The binder covered a mostly helical surface on a MerR family transcriptional regulator from Actinomycetes. Hydrophobic target residues such as F48, L52, C55, F56, V83 and L86 lay there among charged ones, including D11, R12, D45, E58, R87 and R90. Nothing was measured in an assay: all structures and binding effects here are model predictions.

Target sequence: MTTLTPAATADRTGVSLDTLRYYEREGLIGPIRRTAGGRRQYTEDDVFWIGLVTCFREAGLGIADLRGFVAMLRAEHSVQDRVAFLRERRTVLEERVEALRRAIKVLDEKIDYYGGA

Starting binder, a 71-residue minibinder: SSSDDEEALELAKEIFSPAAERLAREVRRNGSERARRQLIDSARAAVRAMMGPEEANEENVRRLVDVYLPN

Modelled complex:
């Protein structure tokens, strides 16, 4: 039986104990096994899912998107379906970037207006 | 493999890149074996997510890792 303590899991994956609990609470990993004393036991499969979730979060996916993608992977959707999902999320992110650029332009205009000469 | 496999690998590289840049810098700075292990684990996760578990073989994982830590 190959299980890791929470501390060993945090060291292996590079994520904090609080983050591991958050991932479990949000349904992104788990359910995580417990010892008779109530301590969490992480498997190698759990380490894989922790790494995947963390990697995608660093790439900019929000929790709702992550939850959908994890469900898709667990249901073994085709590579084409996975690619299509990520392209859609990329399009949404591009729209957000453009909205932020517009907001910055508005601020610049107001700064110029109130700053005068 | 097929053109779909190459596209999936390119997307895996894009997803992997932010974590890879952070971890690779740590490896280059201080030789961290922990960071190296995490980088390899993250590459495997990205390949498996985009290409499937059967394609998470050593060749495809090595291809991603080599971009950041060539040996």
């Amino acid at each position: 039986m190959t299980t890791l303590t929470p501390a060993a899991t945090a060291d292996r994956t590079g994520v904090s104990l609080d983050t591991l609990r958050y991932y479990e609470r949000e349904g992104l990993i788990g359910p995580i096994r417990r010892t008779a004393g109530g301590r969490r036991q992480y498997t190698e499969d759990d380490v894989f899912w922790i790494g995947l979730v963390t990697c995608f979060r660093e790439a900019g996916l929000g929790i709702a998107d992550l939850r959908g993608f994890v469900a898709m992977l667990r249901a073994e959707h085709s590579v084409q379906d996975r690619v299509a999902f990520l392209r859609e999320r990329r399009t949404v992110l591009e729209e957000r970037v453009e909205a932020l650029r517009r907001a910055i332009k508005v601020l610049d205009e107001k700064i110029d207006y109130y700053g005068g000469a | 493999s097929s053109s779909d496999d190459e596209e999936a690998l390119e997307l895996a590289k894009e997803i992997f890149s932010p974590a890879a840049e952070r971890l690779a810098r740590e490896v280059r700075r201080n030789g961290s074996e922990r960071a190296r292990r995490q980088l390899i684990d993250s590459a495997r996760a990205a390949v498996r997510a985009m290409m499937g578990p059967e394609e998470a073989n050593e060749e495809n994982v090595r291809r991603l890792v080599d971009v950041y830590l060539p040996n």

Mutations always refer to the binder.

## Candidate 1: A45K

A45, in binder helix 2, had no assignable contacts because the starting design lacked a reliable pose. A45K was predicted to reduce affinity and was dropped. The pose remained uncertain, leaving no structural explanation.

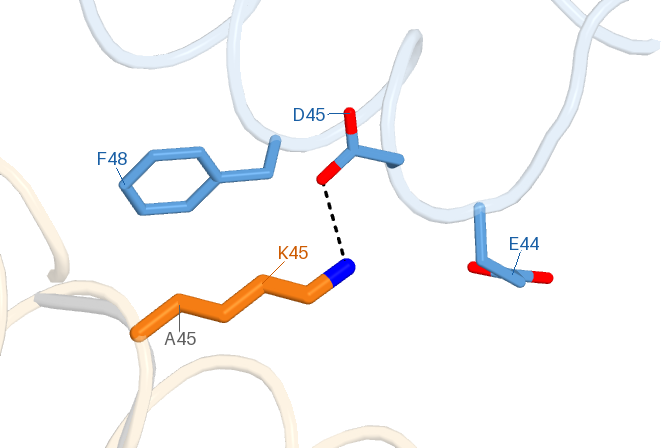
A45K near target E44, D45 and F48, with the old binder overlaid on the new pose (old side chain gray, new orange, target residues blue). Here and below, any dashes link polar atoms that lie close in one sampled model; a bond that most other predictions lack is treated as absent in the text.

## Candidate 2: A19R

A19, in helix 1, likewise had no defined partners. For predicted binding, A19R was beneficial, and it became the current lead. The arginine formed a salt bridge with target E58, hydrogen-bonded to the T13 backbone and packed against T54, C55 and E58. Its reach and charge probably helped settle the pose.

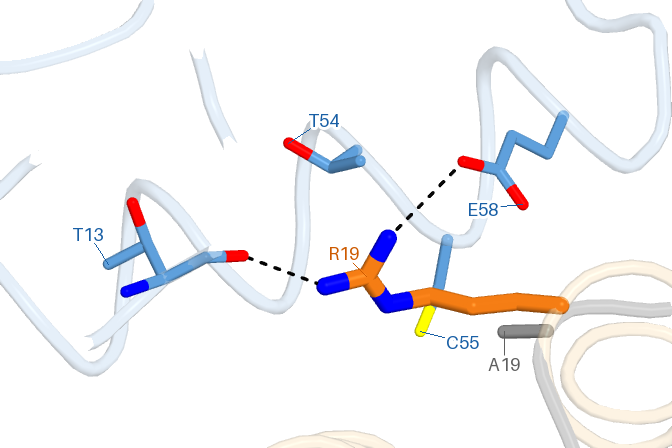
A19R with target T13, T54, C55 and E58.

## Candidate 3: R37L and G52P

R37, in helix 2, sat near the like-charged target R12, while binder loop residue G52 grazed target R82. Predicted binding was far lower, and both mutations were discarded. The pose became unreliable. Proline may have strained the loop, but the two effects could not be separated.

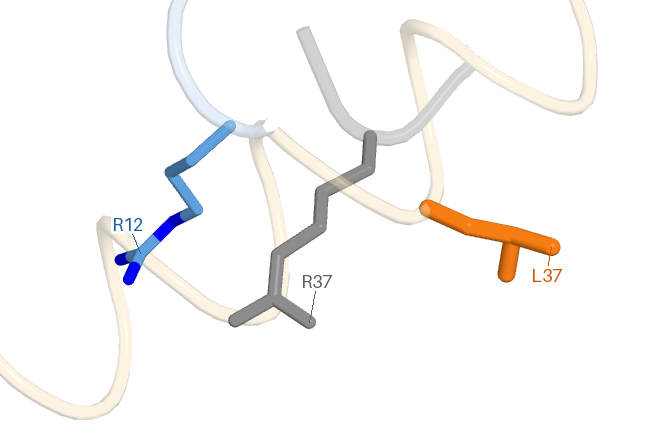
R37L near target R12, with the variant overlaid on the earlier pose.

## Candidate 4: R19F

R19 held target T13, T54, C55 and E58. R19F lowered modelled affinity, so arginine stayed. No dependable pose remained, plausibly because an uncharged ring suited this polar site poorly.

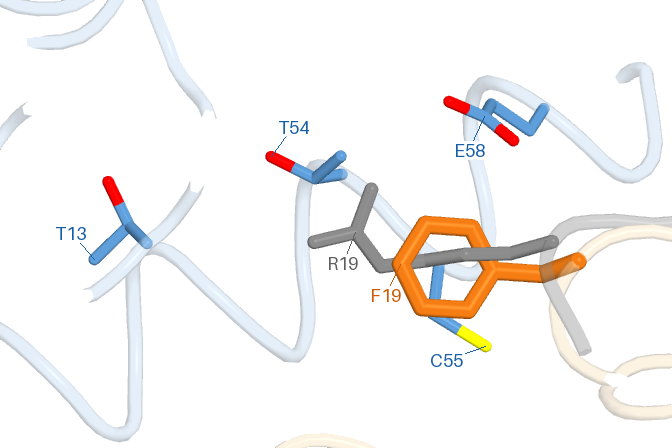
R19F with target T13, T54, C55 and E58.

## Candidate 5: E7D and L11M

In helix 1, E7 and L11 both packed against target V83, and E7 paired with target R87. The combination was roughly neutral for predicted binding and was not adopted. D7 kept the salt bridge, M11 lay against target L86 and R87, and binder P18 reached target A59. These contacts may have offset the loss of V83.

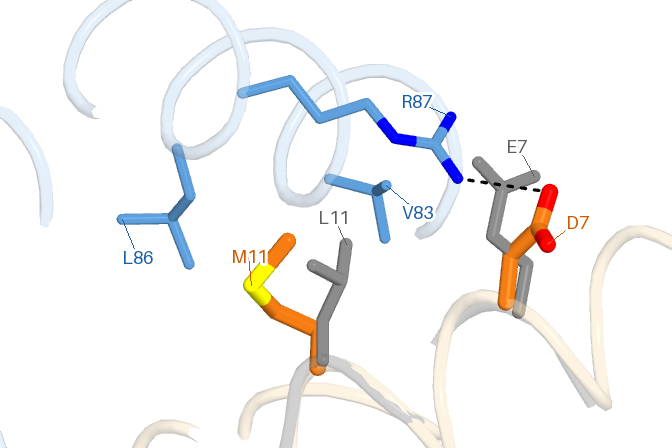
L11M and E7D with target V83, L86 and R87.

## Candidate 6: L11D and F16N

L11 rested on target V83, and F16, also in helix 1, brushed target C55. Computed binding fell sharply, and the current lead stood. The binder no longer docked convincingly. Losing two hydrophobic side chains could have weakened the interface or the binder's own core.

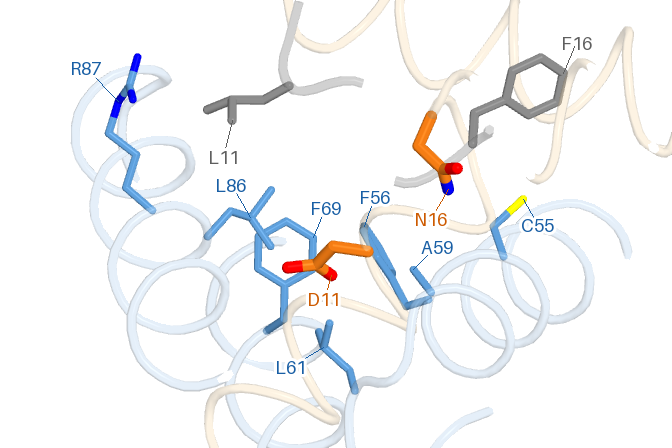
L11D and F16N overlaid on the earlier pose, with target C55, F56, A59, L61, F69, L86 and R87.

## Candidate 7: E14S and A46V

E14, in helix 1, packed against target R90 and formed a salt bridge with it; A46, in helix 2, had no consistent partner. Together the mutations greatly enhanced predicted affinity, and both entered the current lead. S14 only skimmed R90, while V46 packed against target C55. Binder P18 gained target A59, and binder D4 lost target Q80. Added hydrophobic packing may have outweighed the lost polar contacts, though neither mutation was tested alone.

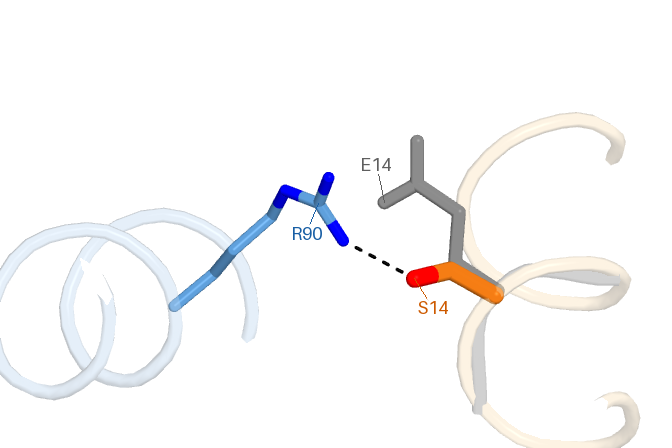
E14S with target R90.

## Candidate 8: P18H

P18, in helix 1, lay against target E58 and A59. P18H was detrimental to modelled binding and was rejected. Histidine touched the same two residues, so the contacts did not explain the loss.

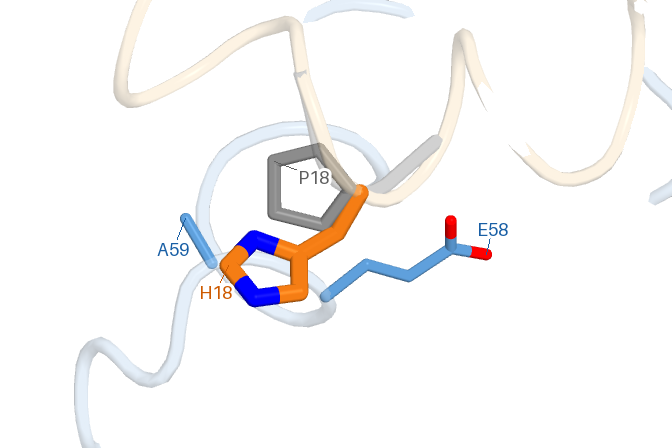
P18H with target E58 and A59.

## Candidate 9: P18Q and R37Q

P18 contacted target E58 and A59, while R37 now paired with target D11 but remained close to target R12. Predicted binding held about steady, and the current lead was kept. Q18 retained only E58, and Q37 had no lasting contact. Giving up an attraction and a repulsion together may have cost little overall.

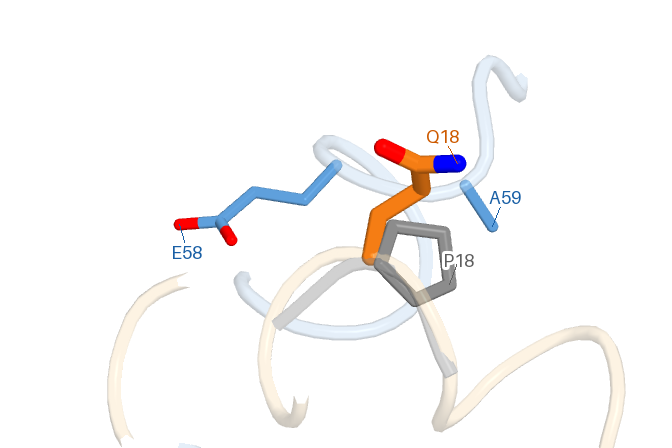
P18Q with target E58 and A59.

## Candidate 10: L11F

L11 still packed against target V83. L11F was computed to reduce affinity and was set aside. The ring left V83 and merely grazed target R87 and R90, suggesting that a flexible aliphatic chain fitted better here.

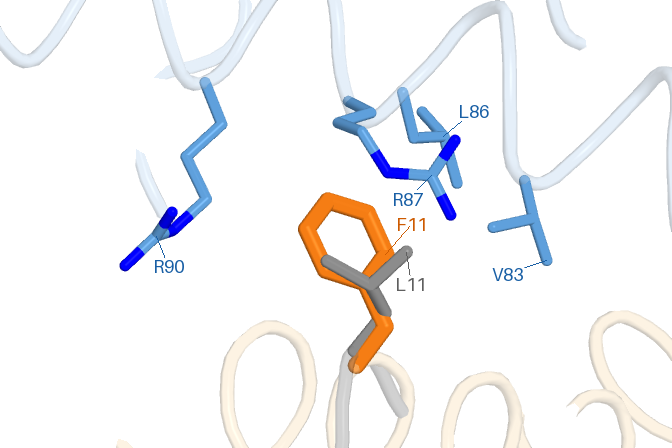
L11F with target V83, L86, R87 and R90.

## Candidate 11: R48I and M51I

R48, in helix 2, paired with target D45 and leaned on target F48; binder loop residue M51 lightly touched target V79. The pair harmed predicted binding and was not kept. The isoleucines preserved the F48 and V79 contacts, making the missing salt bridge a likely, though not isolated, cause.

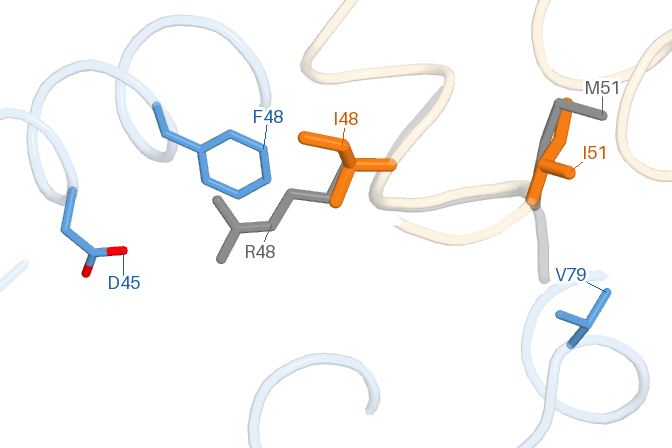
R48I and M51I with target D45, F48 and V79.

## Candidate 12: A49Y

A49, in helix 2, nestled against target L52 and L73, and its backbone hydrogen-bonded to target R82. With A49Y, predicted binding was lower, so alanine stayed. Tyrosine kept L52 and the hydrogen bond but exchanged L73 for target F48 and W49. Binder R48 lost its packing on F48, although binder E7 gained packing on target R87. The ring was probably too large for alanine's niche.

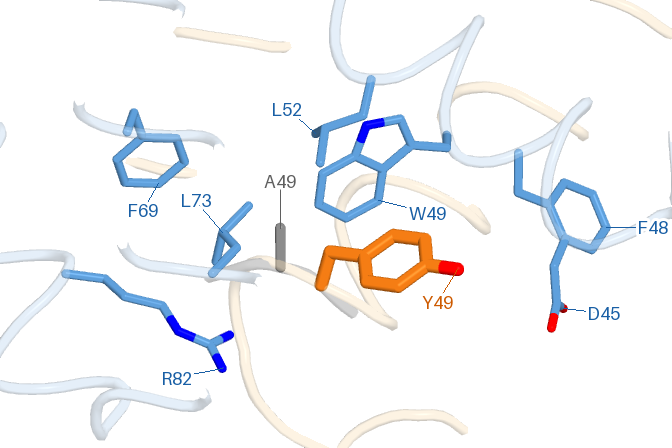
A49Y with target D45, F48, W49, L52, F69, L73 and R82.

## Candidate 13: L11D and R22K

L11 contacted target V83, and R22, in helix 1, paired with target E58. This variant reduced modelled affinity and was dropped. K22 kept its salt bridge and D11 formed one with target R87, but binder positions 7 and 11 both left V83. Binder I15 traded target C55 for A59, and binder M50 gained target F56. The new charge pair may have been poor compensation for hydrophobic packing.

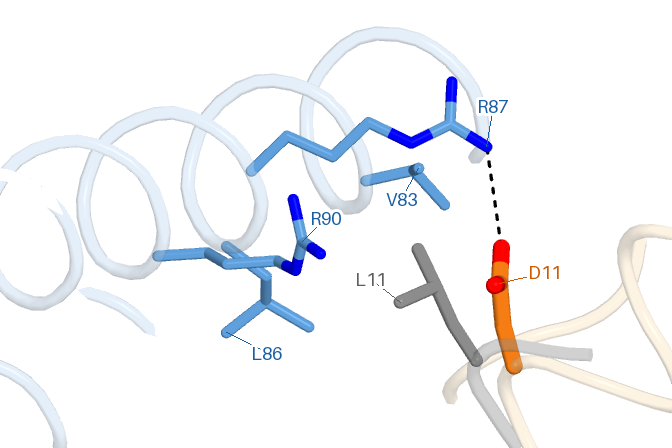
L11D with target V83, L86, R87 and R90.

## Candidate 14: I15V and D41E

I15, in helix 1, packed against target C55 and F56, and D41, in helix 2, paired with target R12. These conservative mutations were unfavorable for predicted binding and were discarded. Both kept their partners, and binder D4 regained target Q80, so the contacts offered no clear reason.

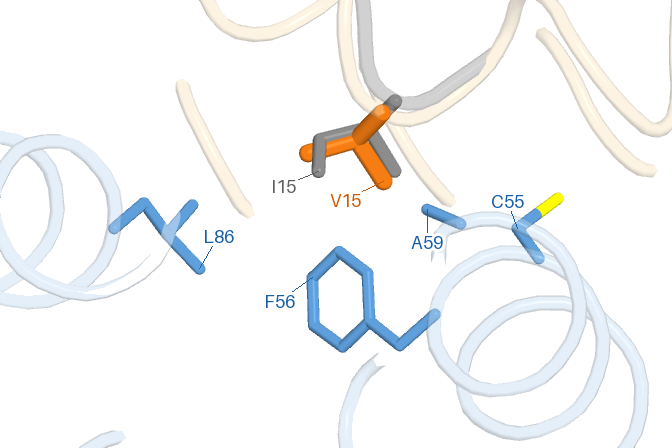
I15V with target C55, F56, A59 and L86.

## Candidate 15: I15F and R19K

I15 sat on target C55 and F56, while R19 engaged target T13, T54, C55 and E58. Computed binding was little changed, and the current lead remained. F15 spread across target F56, A59, L61, L86, R89 and R90, and binder F16 packed against C55. K19 still touched C55 and E58 but lost the salt bridge and hydrogen bond, while binder A45 and V46 left target L52 and C55, respectively. Gains and losses apparently balanced.

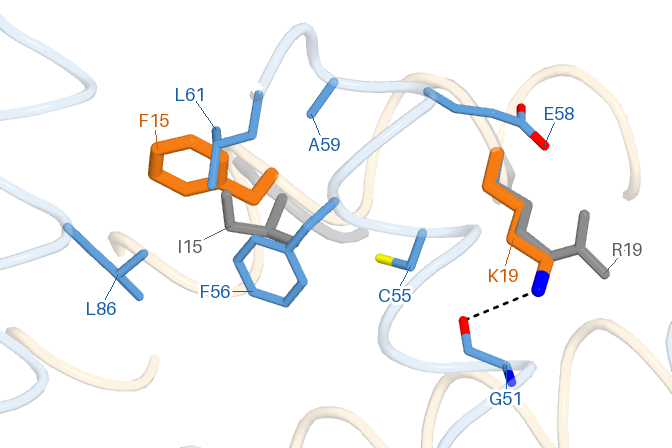
I15F and R19K with target G51, C55, F56, E58, A59, L61 and L86.

## Candidate 16: Q38G

Q38, in helix 2, hydrogen-bonded to the backbone of target D11 and packed against target T13. Q38G weakened predicted affinity and was rejected. Glycine made no stable contact, and binder R34 also lost its hydrogen bond to that backbone. Binder D4 and L11 gained target R87 and L86, respectively, evidently without compensating. Glycine may also have loosened the helix.

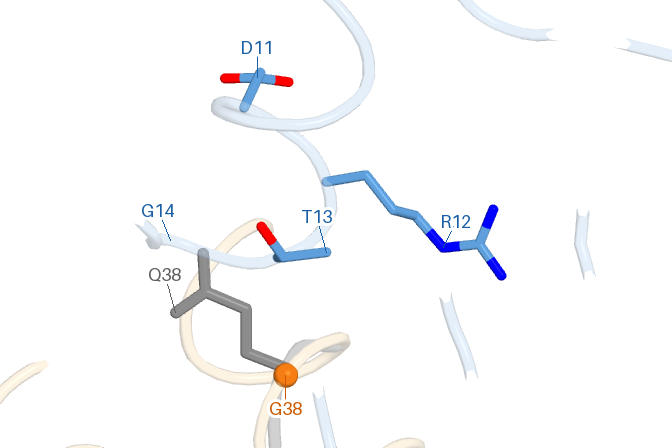
Q38G with target D11, R12, T13 and G14.

## Candidate 17: S42N and V67L

S42, in helix 2, just reached target C55, and V67, in helix 3, had no regular target partner. The pair benefited predicted binding, and both were kept. N42 packed against C55, while L67 remained off the interface. Closer packing or a steadier binder fold could each have contributed.

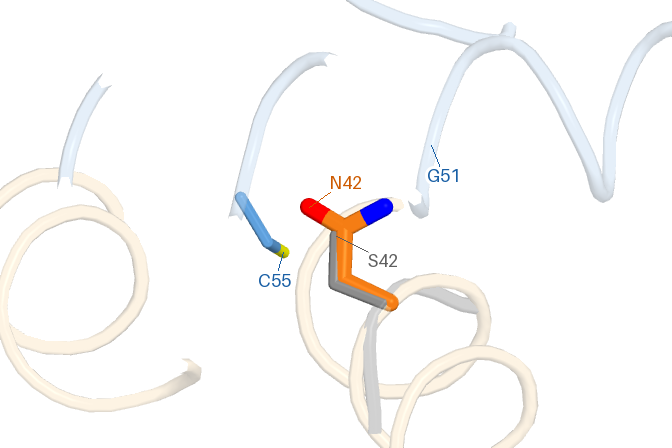
S42N with target G51 and C55.

## What this target wants

The best design was candidate 17, carrying E14S, A19R, S42N, A46V and V67L. It had a confidently modelled interface and far better predicted binding than the start.

Final sequence: SSSDDEEALELAKSIFSPRAERLAREVRRNGSERARRQLIDNARAVVRAMMGPEEANEENVRRLVDLYLPN

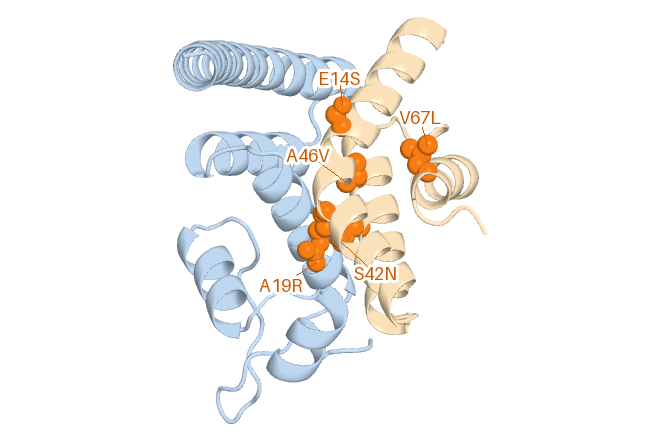
The final complex, with the target pale blue, the binder pale orange and side chains that differ from the start as orange spheres.

The predictions favor close packing around target C55 and F56, supplied by binder I15, N42 and V46, although the last two arrived with partner mutations. They also favor a flexible hydrophobic residue at binder position 11, near target V83, and a small one at 49, against target L52 and L73. Binder P18, A45 and M50 completed this packing.

Around it, the predictions favor complementary polar groups, most clearly arginine at binder position 19, facing target E58 and the T13 backbone, and glutamine at 38, bonding to the target D11 backbone. Binder E7, R22, R34, D41 and R48 paired with target R87, E58, D11, R12 and D45, respectively.

The predictions argue against phenylalanine at binder positions 11 or 19, tyrosine at 49, histidine at 18 and glycine at 38. Aspartate at 11 also fared poorly in both combinations tried. An extra salt bridge did not guarantee better predicted binding, especially when hydrophobic packing was lost alongside it.